Student: Which surface does this minibinder cover on Selenoprotein W from Euplotes crassus?

The target sequence is MDSTTKGHIVVNYCGGCGYLPKARYVQEAVENRFPGDFSFDLKADVGKTGRLEVTVFVGDDTEGKLVHSKDKGQGFVKDSNVDSVLDSIAALLE

The starting binder is QHYKQLKKLLSPQQLQQLRKLILKRFKRFMRREAKRIKKIKDVVEKYLQMNAAMNLFLENNAHIMKLLEDDEGIYDEMANAKDRIFLKIQ

The two are predicted to dock like this:
Amino acid sequence: MDSTTKGHIVVNYCGGCGYLPKARYVQEAVENRFPGDFSFDLKADVGKTGRLEVTVFVGDDTEGKLVHSKDKGQGFVKDSNVDSVLDSIAALLE
Amino acid sequence: QHYKQLKKLLSPQQLQQLRKLILKRFKRFMRREAKRIKKIKDVVEKYLQMNAAMNLFLENNAHIMKLLEDDEGIYDEMANAKDRIFLKIQ
């Protein structure tokens, strides 16, 4: 983890489903709201996992906080729900 | 961004026609990419390259995919088409 940022975000996405642009949308939204605060790792699943999972690691935490999960029924991150995801991230930084 | 406003201007029929068009373009693009990818010897690398080609297409057409963001089946249909093309070249 970069020690000069506030945290690190992992996006696990279904590479076999074409979810890379969805993962990039999450990164762009976070970078716009929290400029310079996070490093990112967009990790493609090889198979057709169907997932899009956003995990935030605050500071030196080794256990991430899941802030969005398509597996848990939250769908894609898109304009209608992105502010809720960003608010969840903001709450972790308090 | 104003994609939400633009989506409201498109009829369901216009969105369905856009869906059919992007799927047709996607399949044509993937078949052309498959000709190049077929030459790769390693099956896992072939699969990864097919996935990469699909994601490249989607990035290059992100504005269209944004208009179709509420179409829950289109990604499955694209991924299945990519898999069918991959099976022919593996």

Tutor: It covers a glycine-rich helical stretch of the target, from G15 to R24, and nearby loops carrying V46, K48, K78 and D79. The binder mainly uses its third and fourth helices and the loop between them. All structures and binding effects here are computed, with nothing measured.

Student: What happens with E to Q at position 59 and E to I at position 69?

Tutor: Binder E59 forms a salt bridge with target R24 and touches L20, while E69 sits near the like-charged target D79. Computed binding goes down sharply. I69 settles against target K22 and Y25, but Q59 has no charge for the bridge and the binder's packing on V46 disappears, which may outweigh that.

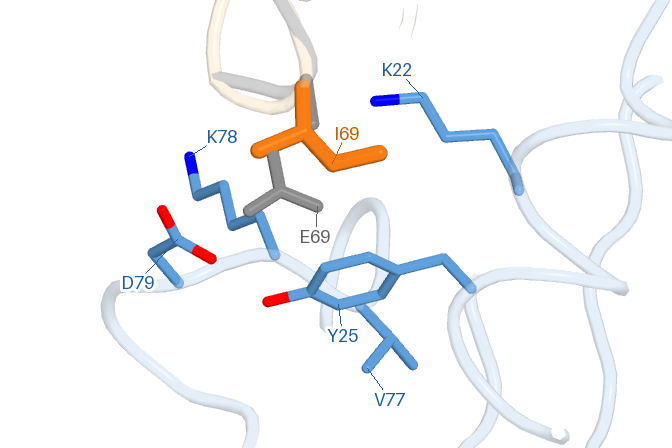
E to I at position 69, with the old binder overlaid on the new pose near target K22, Y25 and D79; old side chains are gray, new ones orange and target residues blue. These views use one predicted model apiece and draw its polar contacts as dashes; the discussion ignores those that don't recur across predictions.

Student: And M to L at position 54 with E to K at position 69?

Tutor: Binder M54, in helix 3, lies across target G16, C17 and G18, and E69 neighbors target D79. The predicted loss is large. K69 does pair with D79, but L54 reaches only G18. Branched leucine may follow this backbone less well than flexible methionine.

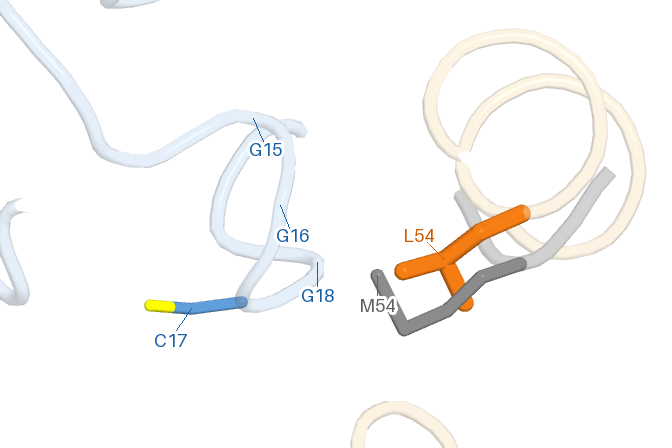
M to L at position 54, beside target G15 through G18.

Student: What about M to I at position 54 and E to L at position 69?

Tutor: These replace the same methionine over target C17 and glutamate near target D79. The variant comes out far behind in the prediction, with no reliable placement on the target, so contacts cannot tell us why.

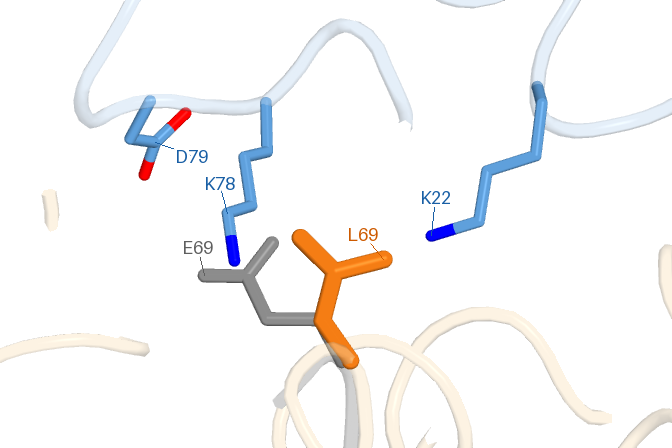
E to L at position 69, overlaid on the earlier pose near target K22, K78 and D79.

Student: Suppose we take E to Y at position 59 and D to K at position 83?

Tutor: Both acids form salt bridges, E59 with target R24 and D83, in helix 4, with target K48. Predicted affinity is lower. Y59 hydrogen-bonds to R24 and lies against L20 and P21, but K83 finds no lasting partner. Giving up two charge pairs is a plausible cost.

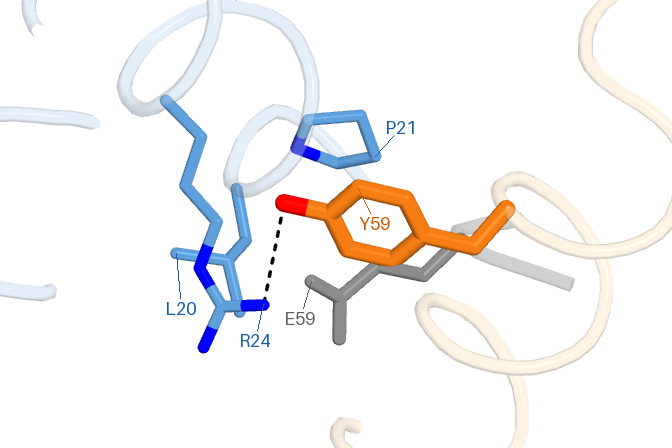
E to Y at position 59, with target L20, P21 and R24.

Student: How about N to Q at position 51 and A to L at position 79?

Tutor: Binder N51 touches target G15 and hydrogen-bonds to the backbone of V46, and binder A79 rests on target C17. Computed binding drops steeply, and the pose becomes uncertain. Both replacements are larger, so crowding is possible, though neither can be singled out.

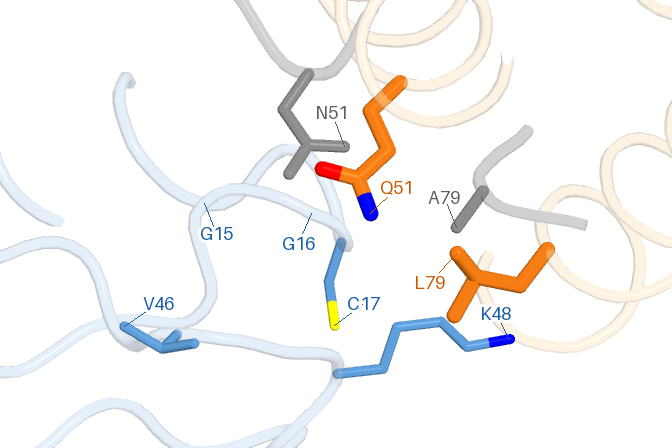
A to L at position 79 and N to Q at position 51, near target G15, C17 and V46.

Student: What of N to W at position 51 and Y to D at position 75?

Tutor: N51 holds that backbone bond to target V46, while binder Y75 covers target G18, Y19 and K22. This is a large predicted loss. W51 touches G15 and G16 without the bond, and D75 makes only a salt bridge to K22. One charge pair probably cannot replace a ring's broad packing.

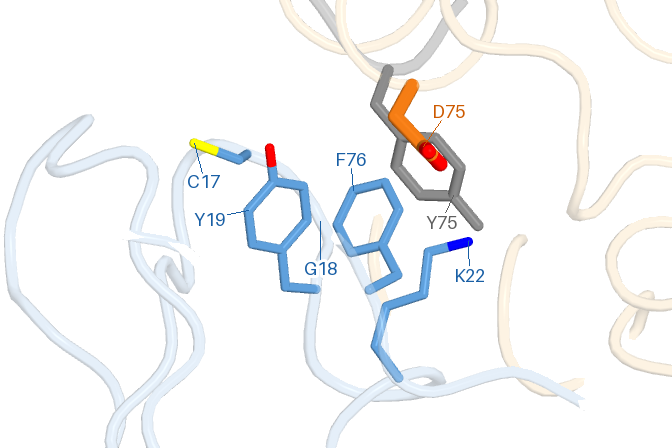
Y to D at position 75, near target G18, Y19 and K22.

Student: And K to Y at position 66 with E to N at position 69?

Tutor: Both sit by target D79, K66 in a salt bridge and E69 as a like charge. The variant comes out behind in the prediction. Y66 touches and hydrogen-bonds to D79, while N69 only grazes target K22 and K78. A neutral bond may be a poor substitute for the charge pair.

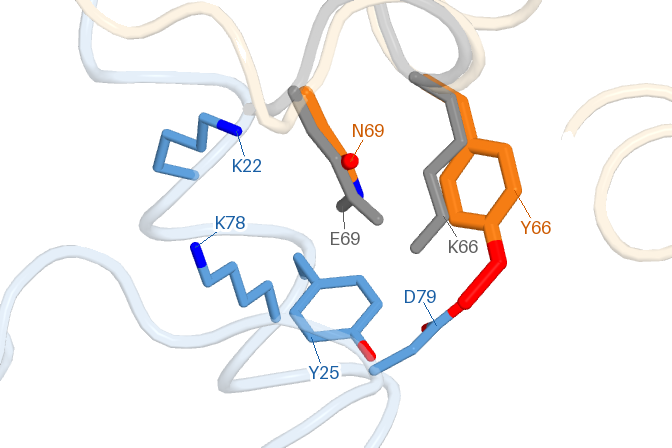
E to N at position 69 and K to Y at position 66, near target K22, K78 and D79.

Student: What about E to K at position 59 and A to S at position 79?

Tutor: E59 pairs with target R24, and A79 touches target C17. Computed binding goes down. S79 keeps that contact and adds a hydrogen bond to target K48, but K59 puts a positive charge beside R24, making repulsion the likelier cause.

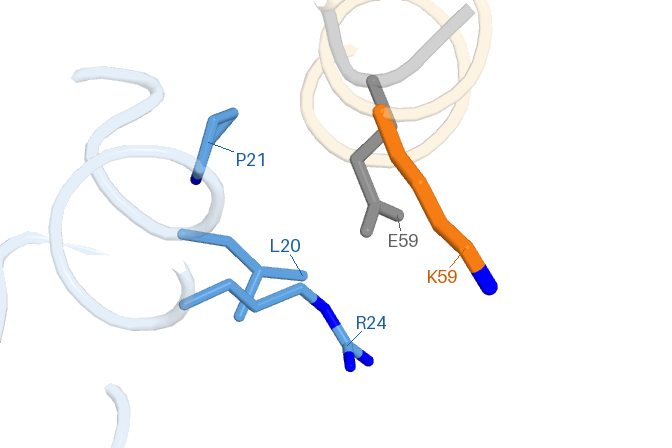
E to K at position 59, with target L20, P21 and R24.

Student: How do M to A at position 54 and A to L at position 79 fare?

Tutor: Both original residues contact target C17, and M54 also covers the flanking glycines. Predicted affinity is much lower, and no dependable pose emerges. Alanine may leave a gap while leucine crowds its site, but that is conjecture.

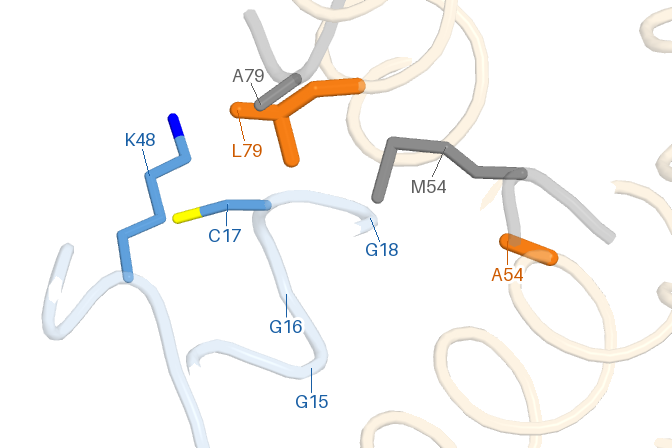
A to L at position 79 and M to A at position 54, around target G16, C17 and G18.

Student: And N to Y at position 55 with A to V at position 79?

Tutor: Binder N55 hydrogen-bonds to the backbone of target G15 and L20, and A79 sits against target C17. The prediction puts this variant far behind, without a trustworthy binding position. Both swaps add bulk where there may be little room.

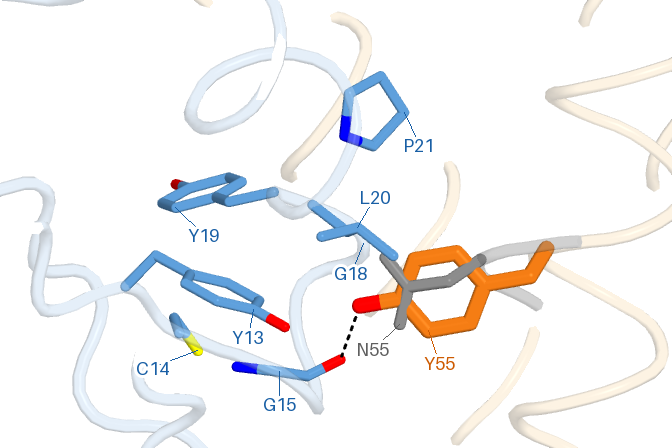
N to Y at position 55, near target G15, G18 and L20.

Student: What if E to Q at position 59 is paired with E to K at position 69?

Tutor: The original glutamates face target R24 and D79, respectively. The predicted loss is large, and the binder's placement is too uncertain to explain it. Apparently, removing the like charge at 69 does not guarantee a benefit.

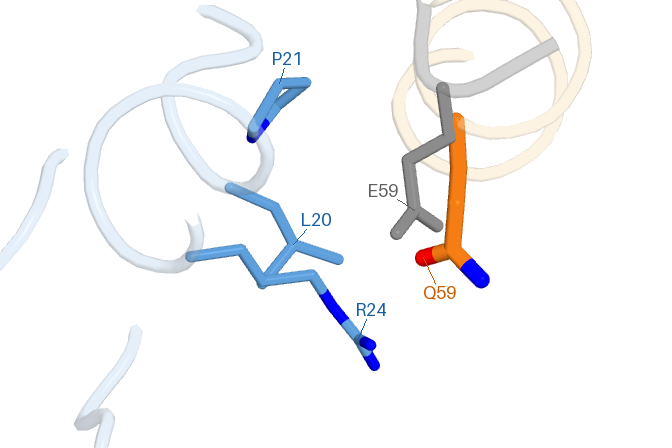
E to Q at position 59, near target L20, P21 and R24.

Student: What about L to M at position 48 and L to Q at position 58?

Tutor: In helix 3, binder L48 touches target V46, and L58 lies on target G18 and P21. Computed binding is essentially unchanged, so the working design stays. M48 has no stable contact, Q58 only brushes its neighbors, and binder N51 loses its contacts, suggesting that these interactions are dispensable.

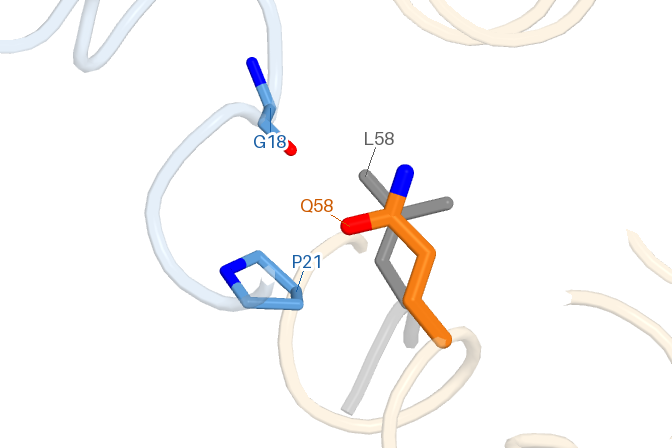
L to Q at position 58, beside target G18 and P21.

Student: And N to K at position 51 with K to E at position 66?

Tutor: N51 bonds to the backbone of target V46, and K66 pairs with target D79. Predicted affinity is lower. K51 hardly reaches target G15 and G16, and E66 now confronts D79 with a like charge, which probably contributes.

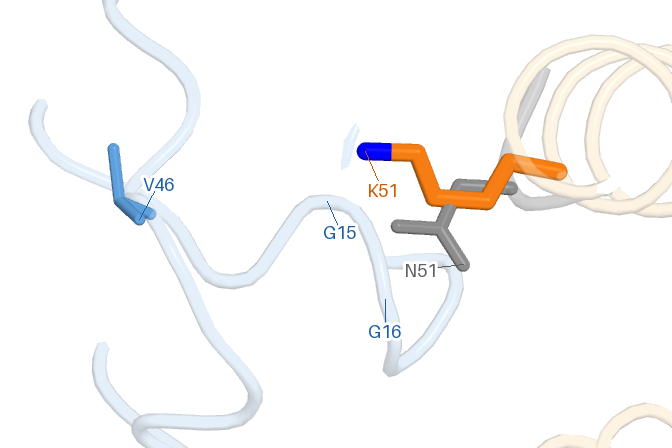
N to K at position 51, near target G15, G16 and V46.

Student: What about L to H at position 58 and H to F at position 63?

Tutor: L58 rests on target G18 and P21, whereas H63, also in helix 3, has no consistent target contact. Computed binding goes up sharply, and this becomes the working design. H58 covers the same two residues, F63 stays off the target, and binder D76 gains a hydrogen bond to target Y19, while L48 and N51 lose their contacts. A flat ring may suit the glycine and proline surface, but F63 could act indirectly, so the credit cannot be divided.

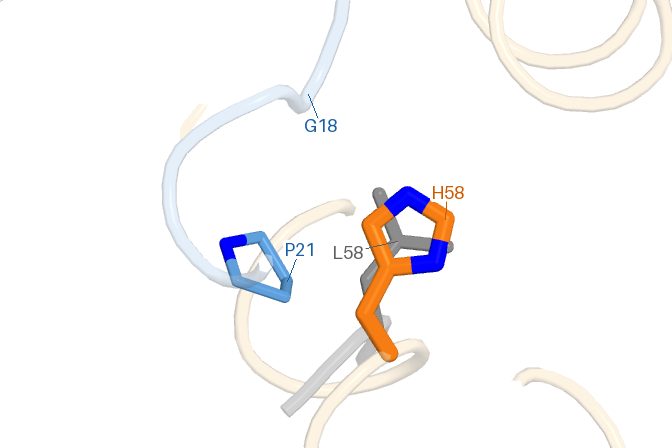
L to H at position 58, beside target G18 and P21.

Student: From there, what do Y to F at position 3 and H to I at position 58 do?

Tutor: In the working design, Y3 of helix 1 hydrogen-bonds to target D79, and H58 lies on target G18 and P21. The result is a predicted loss. I58 touches the same pair, but F3 lacks the bonding hydroxyl, and binder D76 loses its bond to target Y19. Either missing bond could matter.

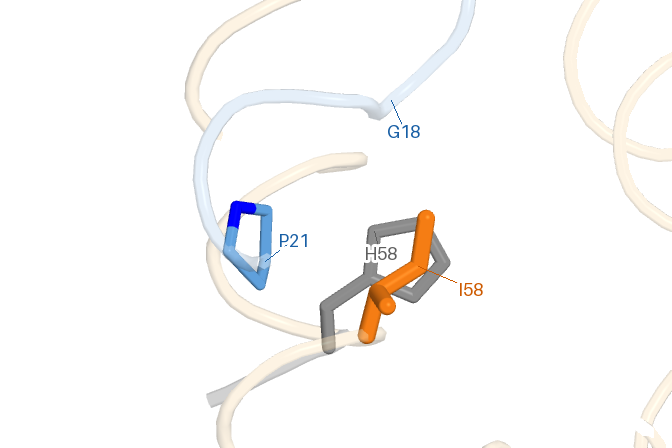
H to I at position 58, beside target G18 and P21.

Student: And M to Y at position 54 with D to M at position 76?

Tutor: M54 now covers target C17 and G18, and D76 bonds to target Y19. Computed binding falls a long way, leaving no credible pose. Tyrosine may be too bulky here, and methionine is ill suited to replace aspartate's hydrogen bond.

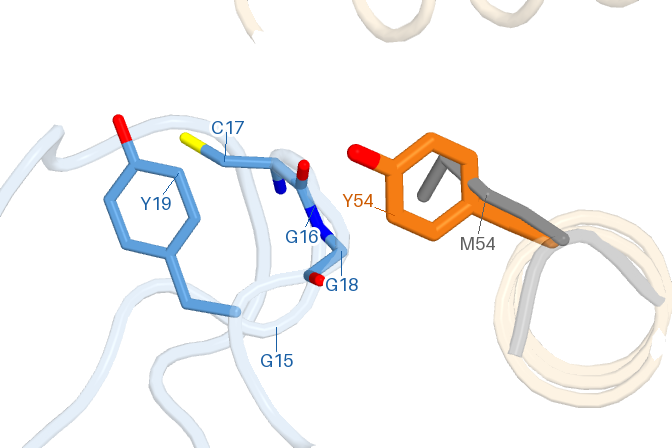
M to Y at position 54, overlaid on the earlier pose near target C17, G18 and Y19.

Student: What about Y to S at position 3 and M to D at position 54?

Tutor: Y3 reaches target D79, and M54 lies over target C17 and G18. The variant comes out far behind in the prediction, and its pose is unresolved. Burying a charge where methionine sat could be costly, and serine has far less reach than tyrosine.

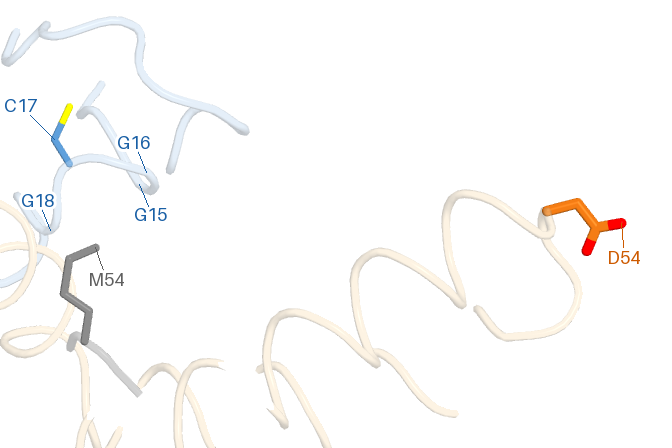
M to D at position 54, overlaid on the earlier pose near target C17 and G18.

Student: And K to P at position 4 with N to D at position 55?

Tutor: Binder K4, in helix 1, just brushes target D79, and N55 now touches only target L20. This brings a predicted gain, and both swaps join the working design. P4 and D55 make the same contacts as their predecessors, so contacts do not explain the improvement.

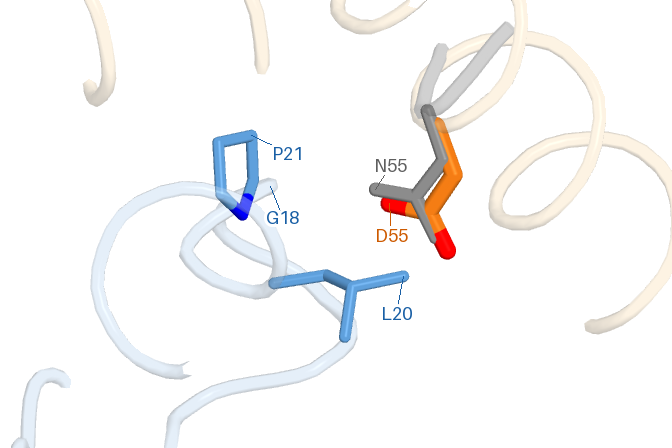
N to D at position 55, with target G18, L20 and P21.

Student: Which design is best overall?

Tutor: That one, carrying P4, D55, H58 and F63. Its predicted affinity is much higher than the starting binder's, and its interface is modelled with confidence.

Its sequence is QHYPQLKKLLSPQQLQQLRKLILKRFKRFMRREAKRIKKIKDVVEKYLQMNAAMDLFHENNAFIMKLLEDDEGIYDEMANAKDRIFLKIQ

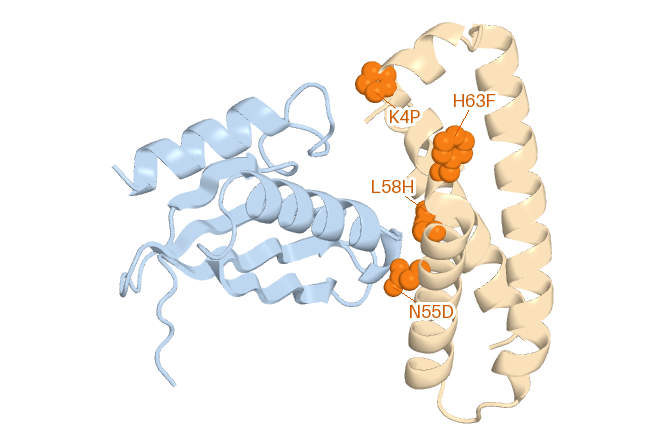
The final complex, with the target pale blue, the binder pale orange and side chains that differ from the start as orange spheres.

Student: So what does this target want from a binder?

Tutor: The predictions favor close packing on the target's G16 to K22 stretch: flexible methionine at binder position 54, a small residue at 79 and tyrosine at 75. They also favor histidine at 58 together with F63, and aspartate at 55 together with P4. Around that core, binder D76 and N80 hydrogen-bond to target Y19 and K48, and K82 to the G16 backbone. Charges are matched, with binder K66 facing target D79, D70 and E72 facing K78, and D83 facing K48.

Swaps came in pairs, so individual lessons are tentative. Still, the predictions argue against replacing M54, adding bulk at 55 or 79, or reversing the charge at 59, 66 or 83. They also favor leaving E69 alone, since every variant that changes it has lower computed binding.